Client: A proline in a loop lies at the centre of this site. The target is a dinitrogenase iron-molybdenum cofactor biosynthesis protein from the Parcubacteria group, and the binder is a 64-residue minibinder.

Target: MKVCVTSSGPDLNSLVDLRFGRCLYFIFVDSEDEDKIDVVPNKGIEAARGAGIQSAQTVIDQGAEAVISGNMGPNSFMVLTSSRIKIFQTLPGLTVKEAIEAFRNNNLPEITQPVGPGFGAKFGRGGHGGRGKGFGLRRRGR

Starting binder: QSRAEYLIRRIEEYLRQNPGANPRLVRLALRVLRRFRRRIRRDGRLTPEEEEILELQYHWFLNQ

Co-folded model of the target and the binder:
């Protein structure tokens, strides 16, 4: 399985970049060969508009089956999921290597709807122990 | 005494009292906090990005 991690730098010891569309780098890791990584600088960071769509296209073009990131806007979410790419939310502060480890151990929640810039402010509440259960981003009053 | 040191302490106390269903995620969270403590000892502060990460972790774990 090819996994994409959004990164603040070009190597596995870099921090995961919490921004999908405007991350500095995409790092692609093959789950069958951890020593093979591809590092792709994000050309979408220069875009005045549509960075999320450009970033999603880069991930699709590289053949990733999953993405590990933080924030995920509605346009990026739609493009990735339309291509059957699963999206997982990182714990803030992990290195790319740590995020890949957590993903392989099924310790990262899969997101099933867009996650705004303040992810965790309303949705990371005390029910956080719900790993693998579709960590719900339920909105009060819906 | 700083906000960063306060948040680190609060998150660590929560994680030790609530190992929960995902002890590996707790271990990773504690590793992040240990890195931030080392940064503060070395540099006296965290970067603005690291402070934002710490705030997000605080709300991730302690904000109901």
């Amino acid at each position: 399985m090819k996994v994409c991690v959004t990164s603040s730098g070009p190597d596995l010891n870099s921090l995961v970049d919490l921004r999908f569309g405007r991350c500095l780098y995409f790092i692609f890791v093959d789950s069958e060969d951890e020593d093979k990584i591809d590092v792709v600088p994000n050309k979408g960071i220069e875009a005045a508009r549509g960075a999320g769509i450009q970033s999603a296209q880069t991930v699709i073009d590289q053949g990733a089956e999953a993405v590990i990131s933080g924030n995920m806007g509605p346009n990026s979410f739609m493009v990735l999921t339309s291509s059957r790419i699963k999206i997982f939310q990182t714990l803030p502060g992990l290195t790319v290597k740590e995020a890949i480890e957590a993903f392989r151990n099924n310790n990262l929640p899969e997101i099933t709807q867009p996650v705004g810039p303040g992810f965790g402010a309303k949705f990371g509440r005390g029910g956080h122990g719900g790993r693998g259960k579709g960590f719900g981003l339920r909105r009060r009053g819906r | 005494q700083s906000r960063a040191e306060y948040l680190i302490r609060r998150i660590e106390e929560y994680l030790r009292q609530n190992p929960g269903a995902n002890p590996r995620l707790v271990r990773l969270a504690l590793r992040v906090l240990r890195r931030f403590r080392r940064r503060i000892r070395r540099d006296g502060r965290l970067t603005p990005e690291e402070e934002e990460i710490l705030e997000l972790q605080y709300h991730w774990f302690l904000n109901q």

How do they meet?

Consultant: Every complex here is a computed model, and every binding outcome a prediction drawn from it. The proline is the target's P92. Binder helix 3 surrounds it with I53, L56, Q57 and W60, while on helix 2, V32 rests against target G93, and R31 and R35 form salt bridges with target E98. Each design is made from, and compared with, the best so far, called the incumbent.

Client: What does V32A do on helix 2?

Consultant: It is predicted to be very harmful. Valine covers target G93, whereas the alanine design has no reliable placement. Glycine has no side chain to offer, so the binder probably has to supply the bulk there.

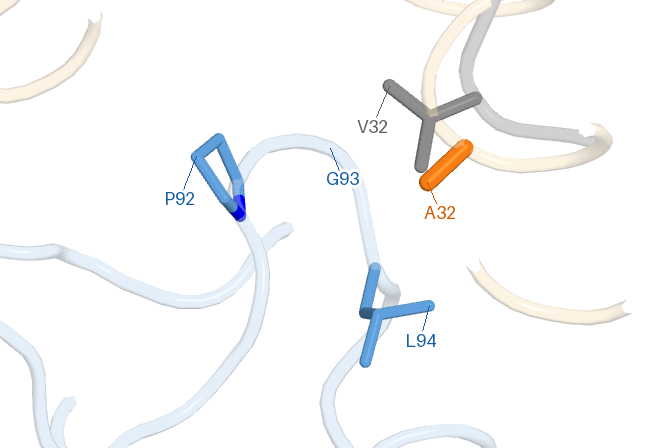
V32A beside target P92, G93 and L94, with the old side chain gray, the new one orange and target residues blue. In every panel, a dashed line is a polar contact in that particular model; the text follows the consensus of the predictions, so the two can differ.

Client: And R35M+I53R, on helices 2 and 3?

Consultant: The pair is predicted to be harmful. Methionine gives up R35's salt bridge to target E98 and hydrogen bond to the G93 backbone. The binder's new R53 takes over both in a different pose, but loses isoleucine's contact with target P92. Apparently those bonds alone do not make an equivalent fit.

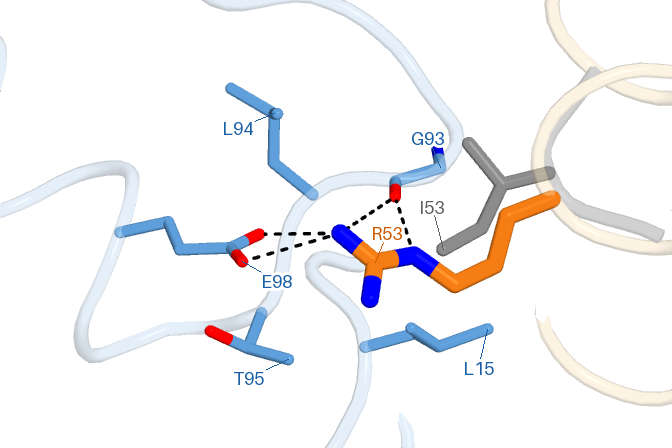
I53R near target L15, G93 and E98, with the old binder laid onto the new pose.

Client: What about V32T+N63G?

Consultant: The prediction is harmful. Threonine, valine's size but polar, loses target G93, and glycine at the end of helix 3 drops faint contacts with target G120 and K122. The binder shifts, gaining some packing elsewhere but breaking R31's salt bridge to target E98. Either mutation could be responsible.

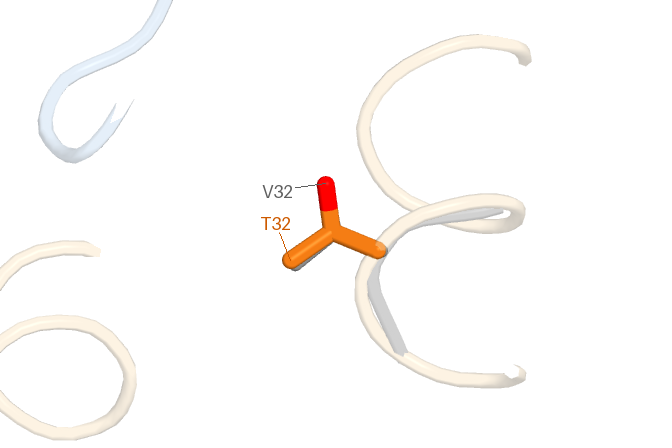
V32T, with the old binder laid onto the new pose.

Client: How does E49Q+E50N fare, early in helix 3?

Consultant: It is predicted to be helpful, and becomes the incumbent. Neither glutamate has a lasting target contact; afterwards Q49 still has none and N50 only grazes target L15. Removing two negative charges may matter, but the contacts don't explain the gain.

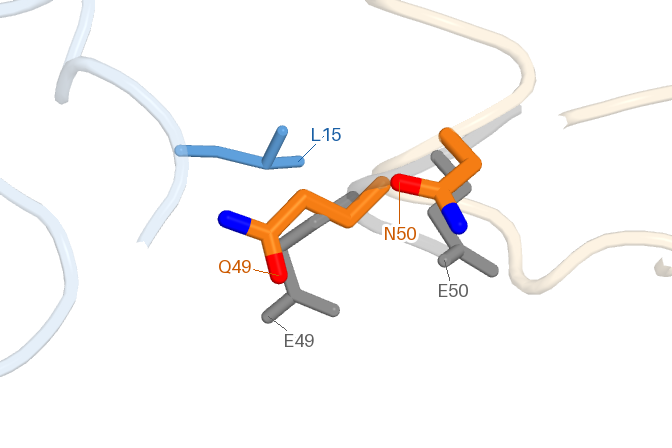
E49Q+E50N with target L15.

Client: And N22L+L28Y, in a loop and the helix after it?

Consultant: Very harmful, by prediction. L22 cannot make asparagine's hydrogen bond to target N107. The larger Y28 keeps target L94 but trades E98 for E101 and A102. The binder moves, its R31 gaining a salt bridge to target E101 and its W60 losing a hydrogen bond to the target's T90 backbone.

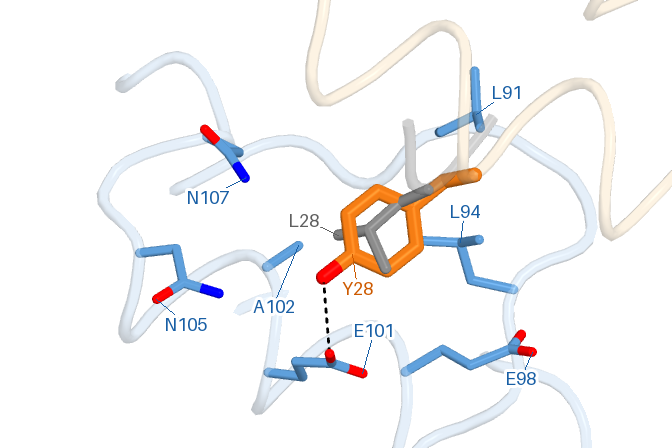
L28Y among target L94, E98, E101 and A102.

Client: What if helix 3 gets two aromatics, Y58W+N63F?

Consultant: That is predicted to be strongly harmful. Y58 has no regular partner, whereas W58 lies against target P92 and hydrogen-bonds to its backbone. F63 loses asparagine's light contacts with target F119 through K122. The binder sits differently, so the new bond may come at the expense of the original fit.

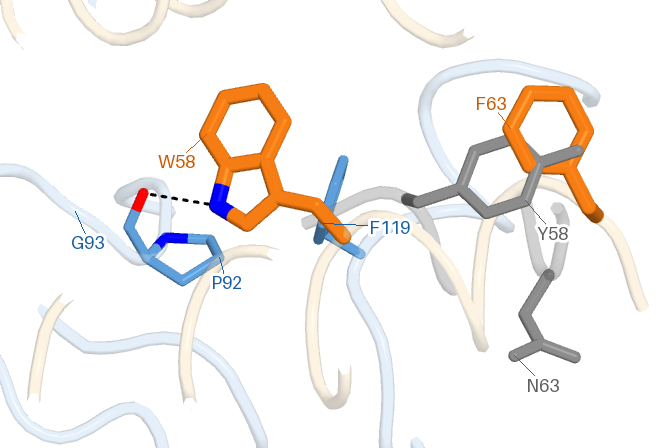
Y58W+N63F near target P92, G93 and F119, with the old binder laid onto the new pose.

Client: What does Q57L do, midway along helix 3?

Consultant: It is predicted to be harmful. Both side chains lie against target L91 and P92, but only glutamine can hydrogen-bond to the P92 backbone. The pose shifts and contacts with target L94, N107 and G118 go, suggesting that the amide helps seat the binder.

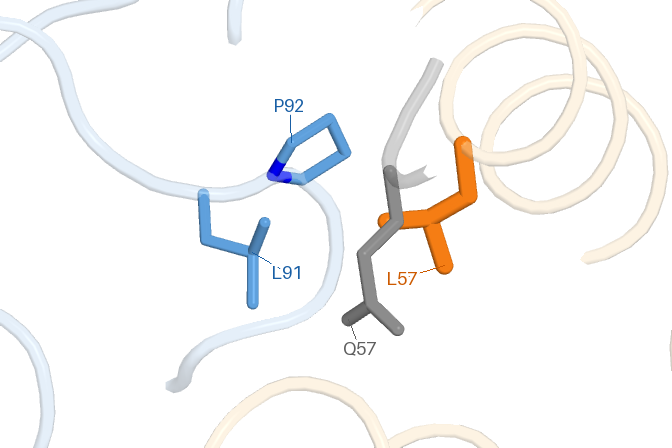
Q57L against target L91 and P92.

Client: And R41A, late in helix 2?

Consultant: Predicted to be harmless, with no real change, so the incumbent keeps R41. Neither arginine nor alanine engages the target there.

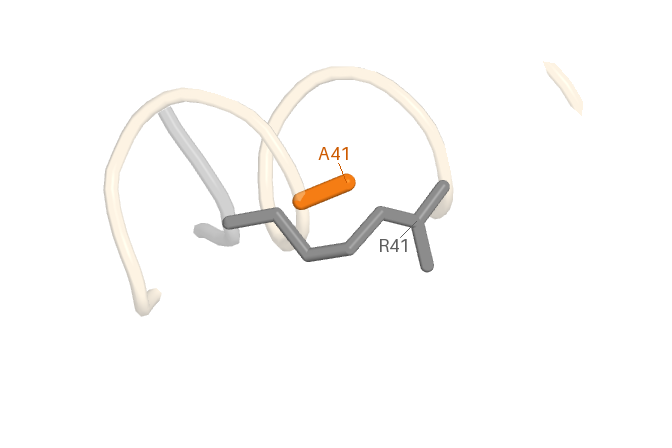
R41A on the binder.

Client: How about L25V+H59Q, on helices 2 and 3?

Consultant: This design is predicted to be helpful and takes over as incumbent. L25 rests on target N107, while the shorter valine only brushes L91 and N107. H59 lies against target A121 and F123, while glutamine just reaches G118. Both contacts get lighter, which leaves the gain unexplained.

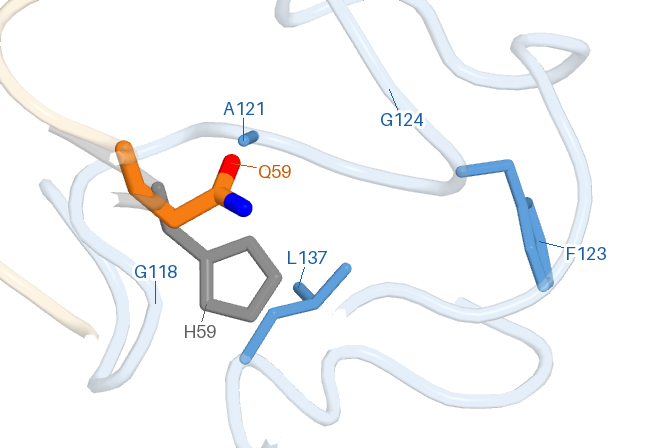
H59Q near target G118, A121 and F123.

Client: What comes of D43H+E52M, on the same two helices?

Consultant: The models predict a very harmful change. Neither position holds the target before or after, yet the binder shifts. The contacts offer no reason, though evidently removing acidic residues is no general recipe.

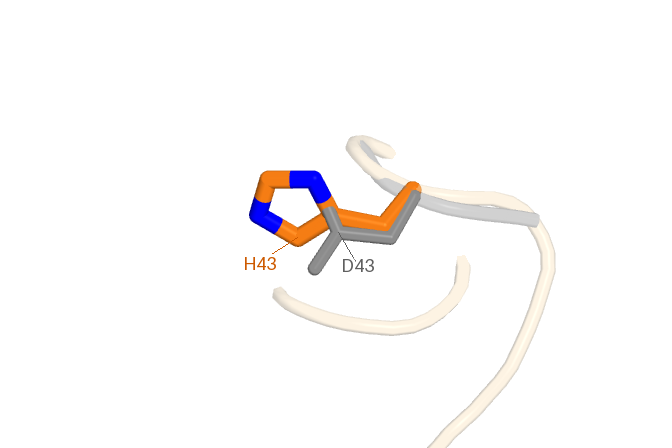
D43H, with the old binder laid onto the new pose.

Client: And A21V, in the loop before helix 2?

Consultant: It is predicted to be helpful, and joins the incumbent. Neither residue makes lasting contact with the target. The branched valine might restrict the loop beside binder N22, but that is conjecture.

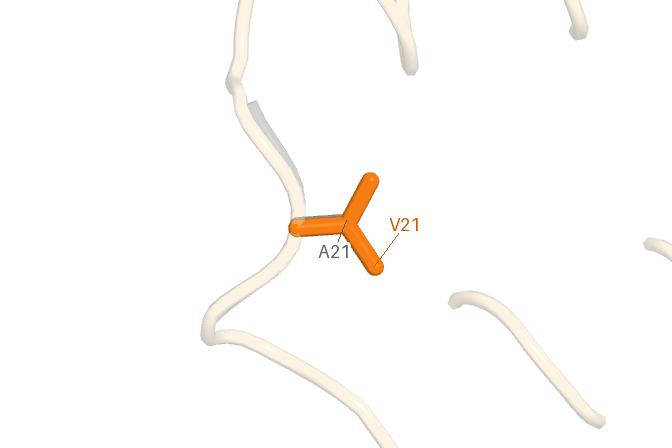
A21V in the binder's loop.

Client: How does Q57L behave in this incumbent?

Consultant: Again it is predicted to be harmful. Leucine keeps the packing and loses the bond to the target's P92 backbone. Binder W60 also lets go of target Q89 and its hydrogen bond to T90, and binder L56 leaves target G118. New contacts with target E98 and L15 apparently cannot compensate.

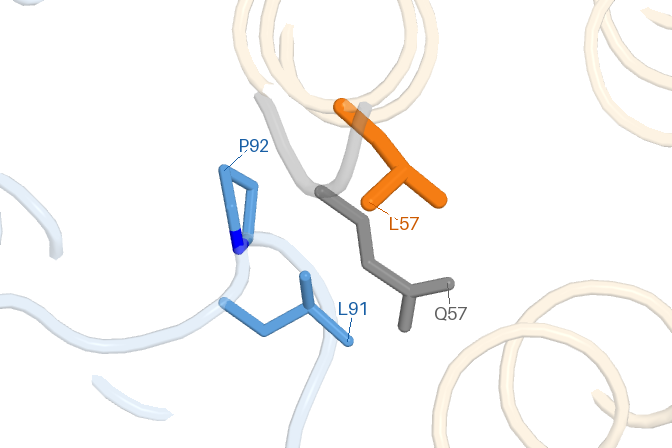
Q57L beside target L91 and P92.

Client: What about V32M+L56F?

Consultant: Severely harmful, the prediction says. Binder V32 fits against target G93 and L94, and binder L56 among target L18, P92, G118 and F119. With both enlarged, no trustworthy arrangement emerges. Crowding is plausible, at either position or both.

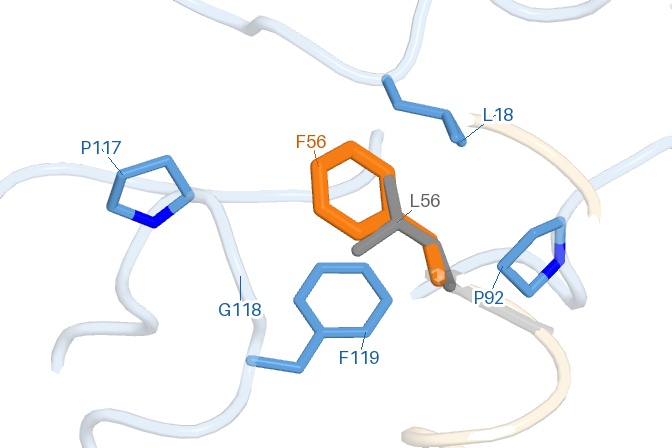
L56F among target L18, P92, G118 and F119, with the variant laid onto the earlier pose.

Client: And R35P+F61W?

Consultant: This too is predicted to be very harmful. The incumbent's R35 bonds to target G93 and E98, and its F61, on helix 3, leans on target L91; the variant cannot be placed with confidence. Proline lacks arginine's bonding groups and probably distorts helix 2, while tryptophan's share is unknown.

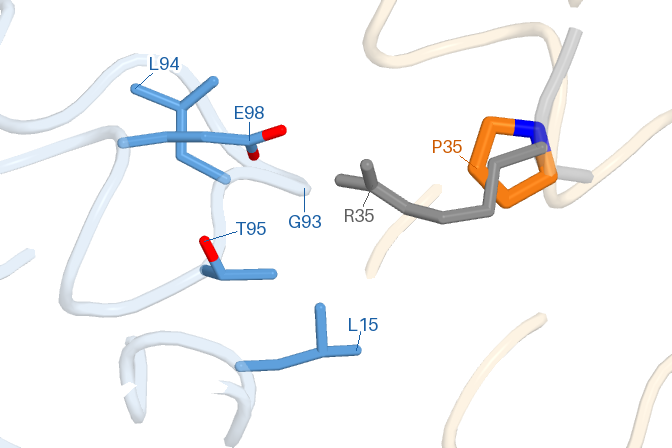
R35P near target G93, L94 and E98, with the variant laid onto the earlier pose.

Client: What happens with R24E+N63S?

Consultant: It is predicted to be harmless, about level with the incumbent, which stays. Position 24, early in helix 2, meets target N107 with either charge. Serine only skims target F119, whose backbone N63 hydrogen-bonds in this incumbent, and binder W60 slips off F119 as the pose shifts. That bond seems dispensable here.

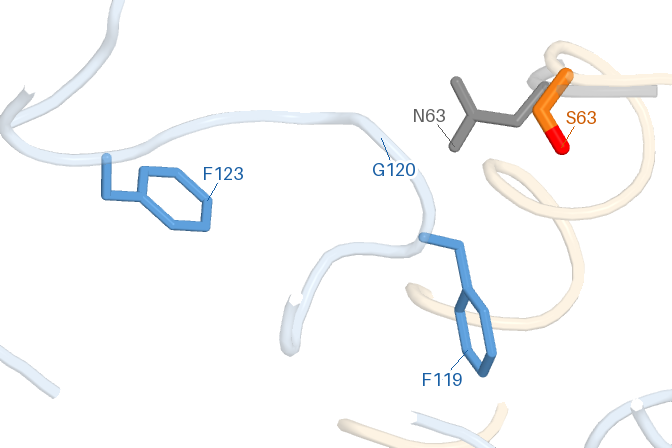
N63S near target F119, G120 and F123.

Client: How does L28I+W60M do?

Consultant: It is predicted to be highly harmful. Isoleucine keeps leucine's contact with target L94. W60 spreads across target Q89 through P92, P109 and F119, hydrogen-bonding to Q89 and the T90 backbone. Methionine reaches only target P92, F119 and F123, without those bonds, and the binder shifts. The lost ring is the likelier cause, though it is not tested alone.

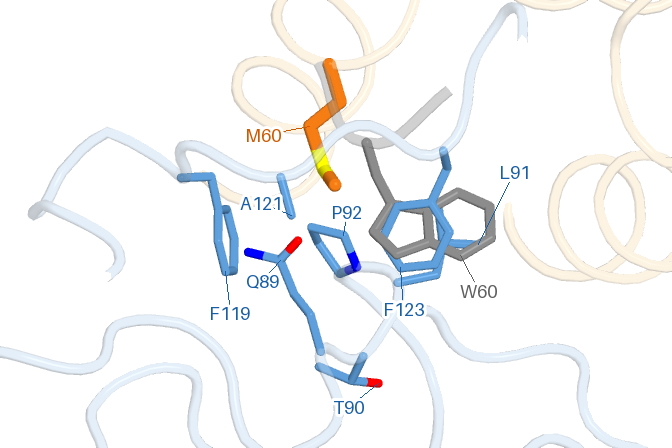
W60M with target Q89, T90, L91, P92 and F119.

Client: And L28A+L56S?

Consultant: The predicted effect is very harmful. Alanine scarcely reaches target L94. Serine abandons leucine's largely nonpolar patch around target P92 and F119, merely grazing target R19 in a different pose. Lost hydrophobic packing probably explains it.

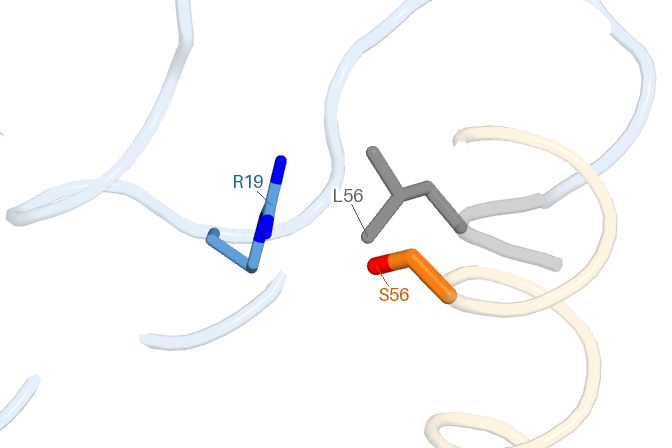
L56S near target R19, with the old binder laid onto the new pose.

Client: What about V25T+N63V?

Consultant: Together they are predicted to be very harmful. T25 keeps a faint contact with target N107 but none with L91. V63 loses the hydrogen bond to target F119, and binder L56 comes off target G118. Since serine is tolerated at 63, the trouble may be valine's nonpolar, branched shape, or the polar threonine at 25.

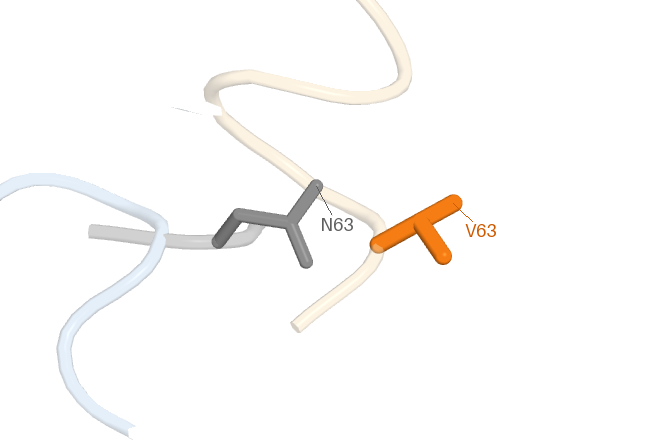
N63V, with the old binder laid onto the new pose.

Client: And L62M+N63L, on helix 3?

Consultant: Strongly harmful is the prediction. Position 62 has no stable target contact either way, and L63 loses the bond to target F119. The binder shifts, pulling its V32 from target L94 and its L56 from F119. This again hints that 63 suits a small polar residue.

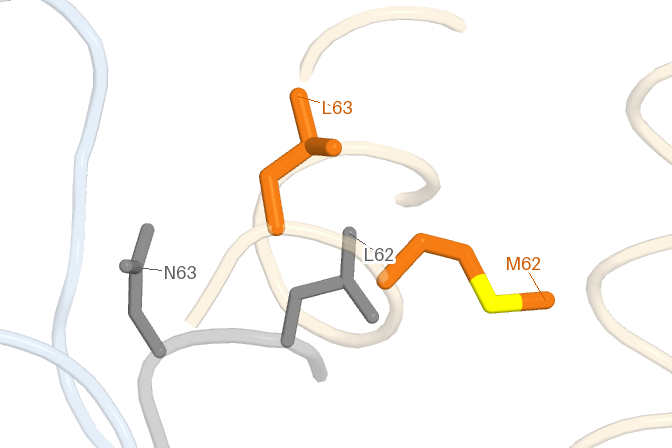
L62M+N63L, with the old binder laid onto the new pose.

Client: Which design comes out best overall?

Consultant: The one carrying A21V+L25V+E49Q+E50N+H59Q. It is predicted to be far better than the start, with a confidently modelled interface.

Its sequence: QSRAEYLIRRIEEYLRQNPGVNPRVVRLALRVLRRFRRRIRRDGRLTPQNEEILELQYQWFLNQ

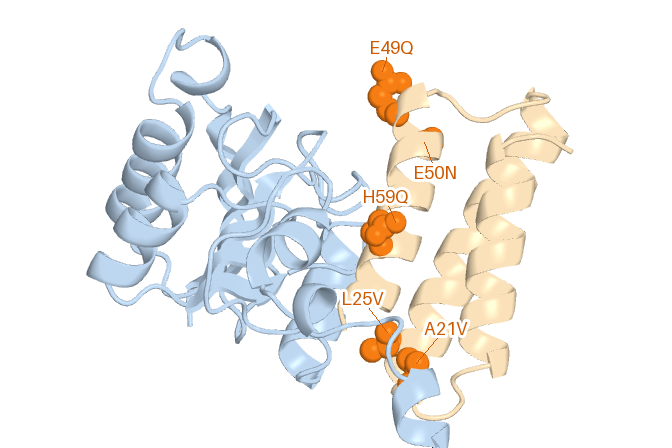
The final complex, with the target pale blue, the binder pale orange and side chains that differ from the start as orange spheres.

Client: So what does this target want from a binder?

Consultant: The predictions favor close nonpolar packing around the target's T90 to L94 loop, with hydrogen bonds to its backbone. On binder helix 3, that means a broad ring that can hydrogen-bond at W60, an amide at Q57, aliphatic side chains at I53 and L56, and F61 against target L91. On helix 2, L28 and V32 supply modest hydrophobic bulk, while the positive R31 and R35 pair with target E98. At the edges, the models favor binder N22 and a small polar residue at 63, though that evidence comes from paired mutations.

They disfavor shrinking V32, trading Q57's amide for leucine, and designs that resize L28, L56 or W60, replace R35, or put a hydrophobic residue at 63. The predicted gains all come from the binder's periphery, with its core contact residues left as they are.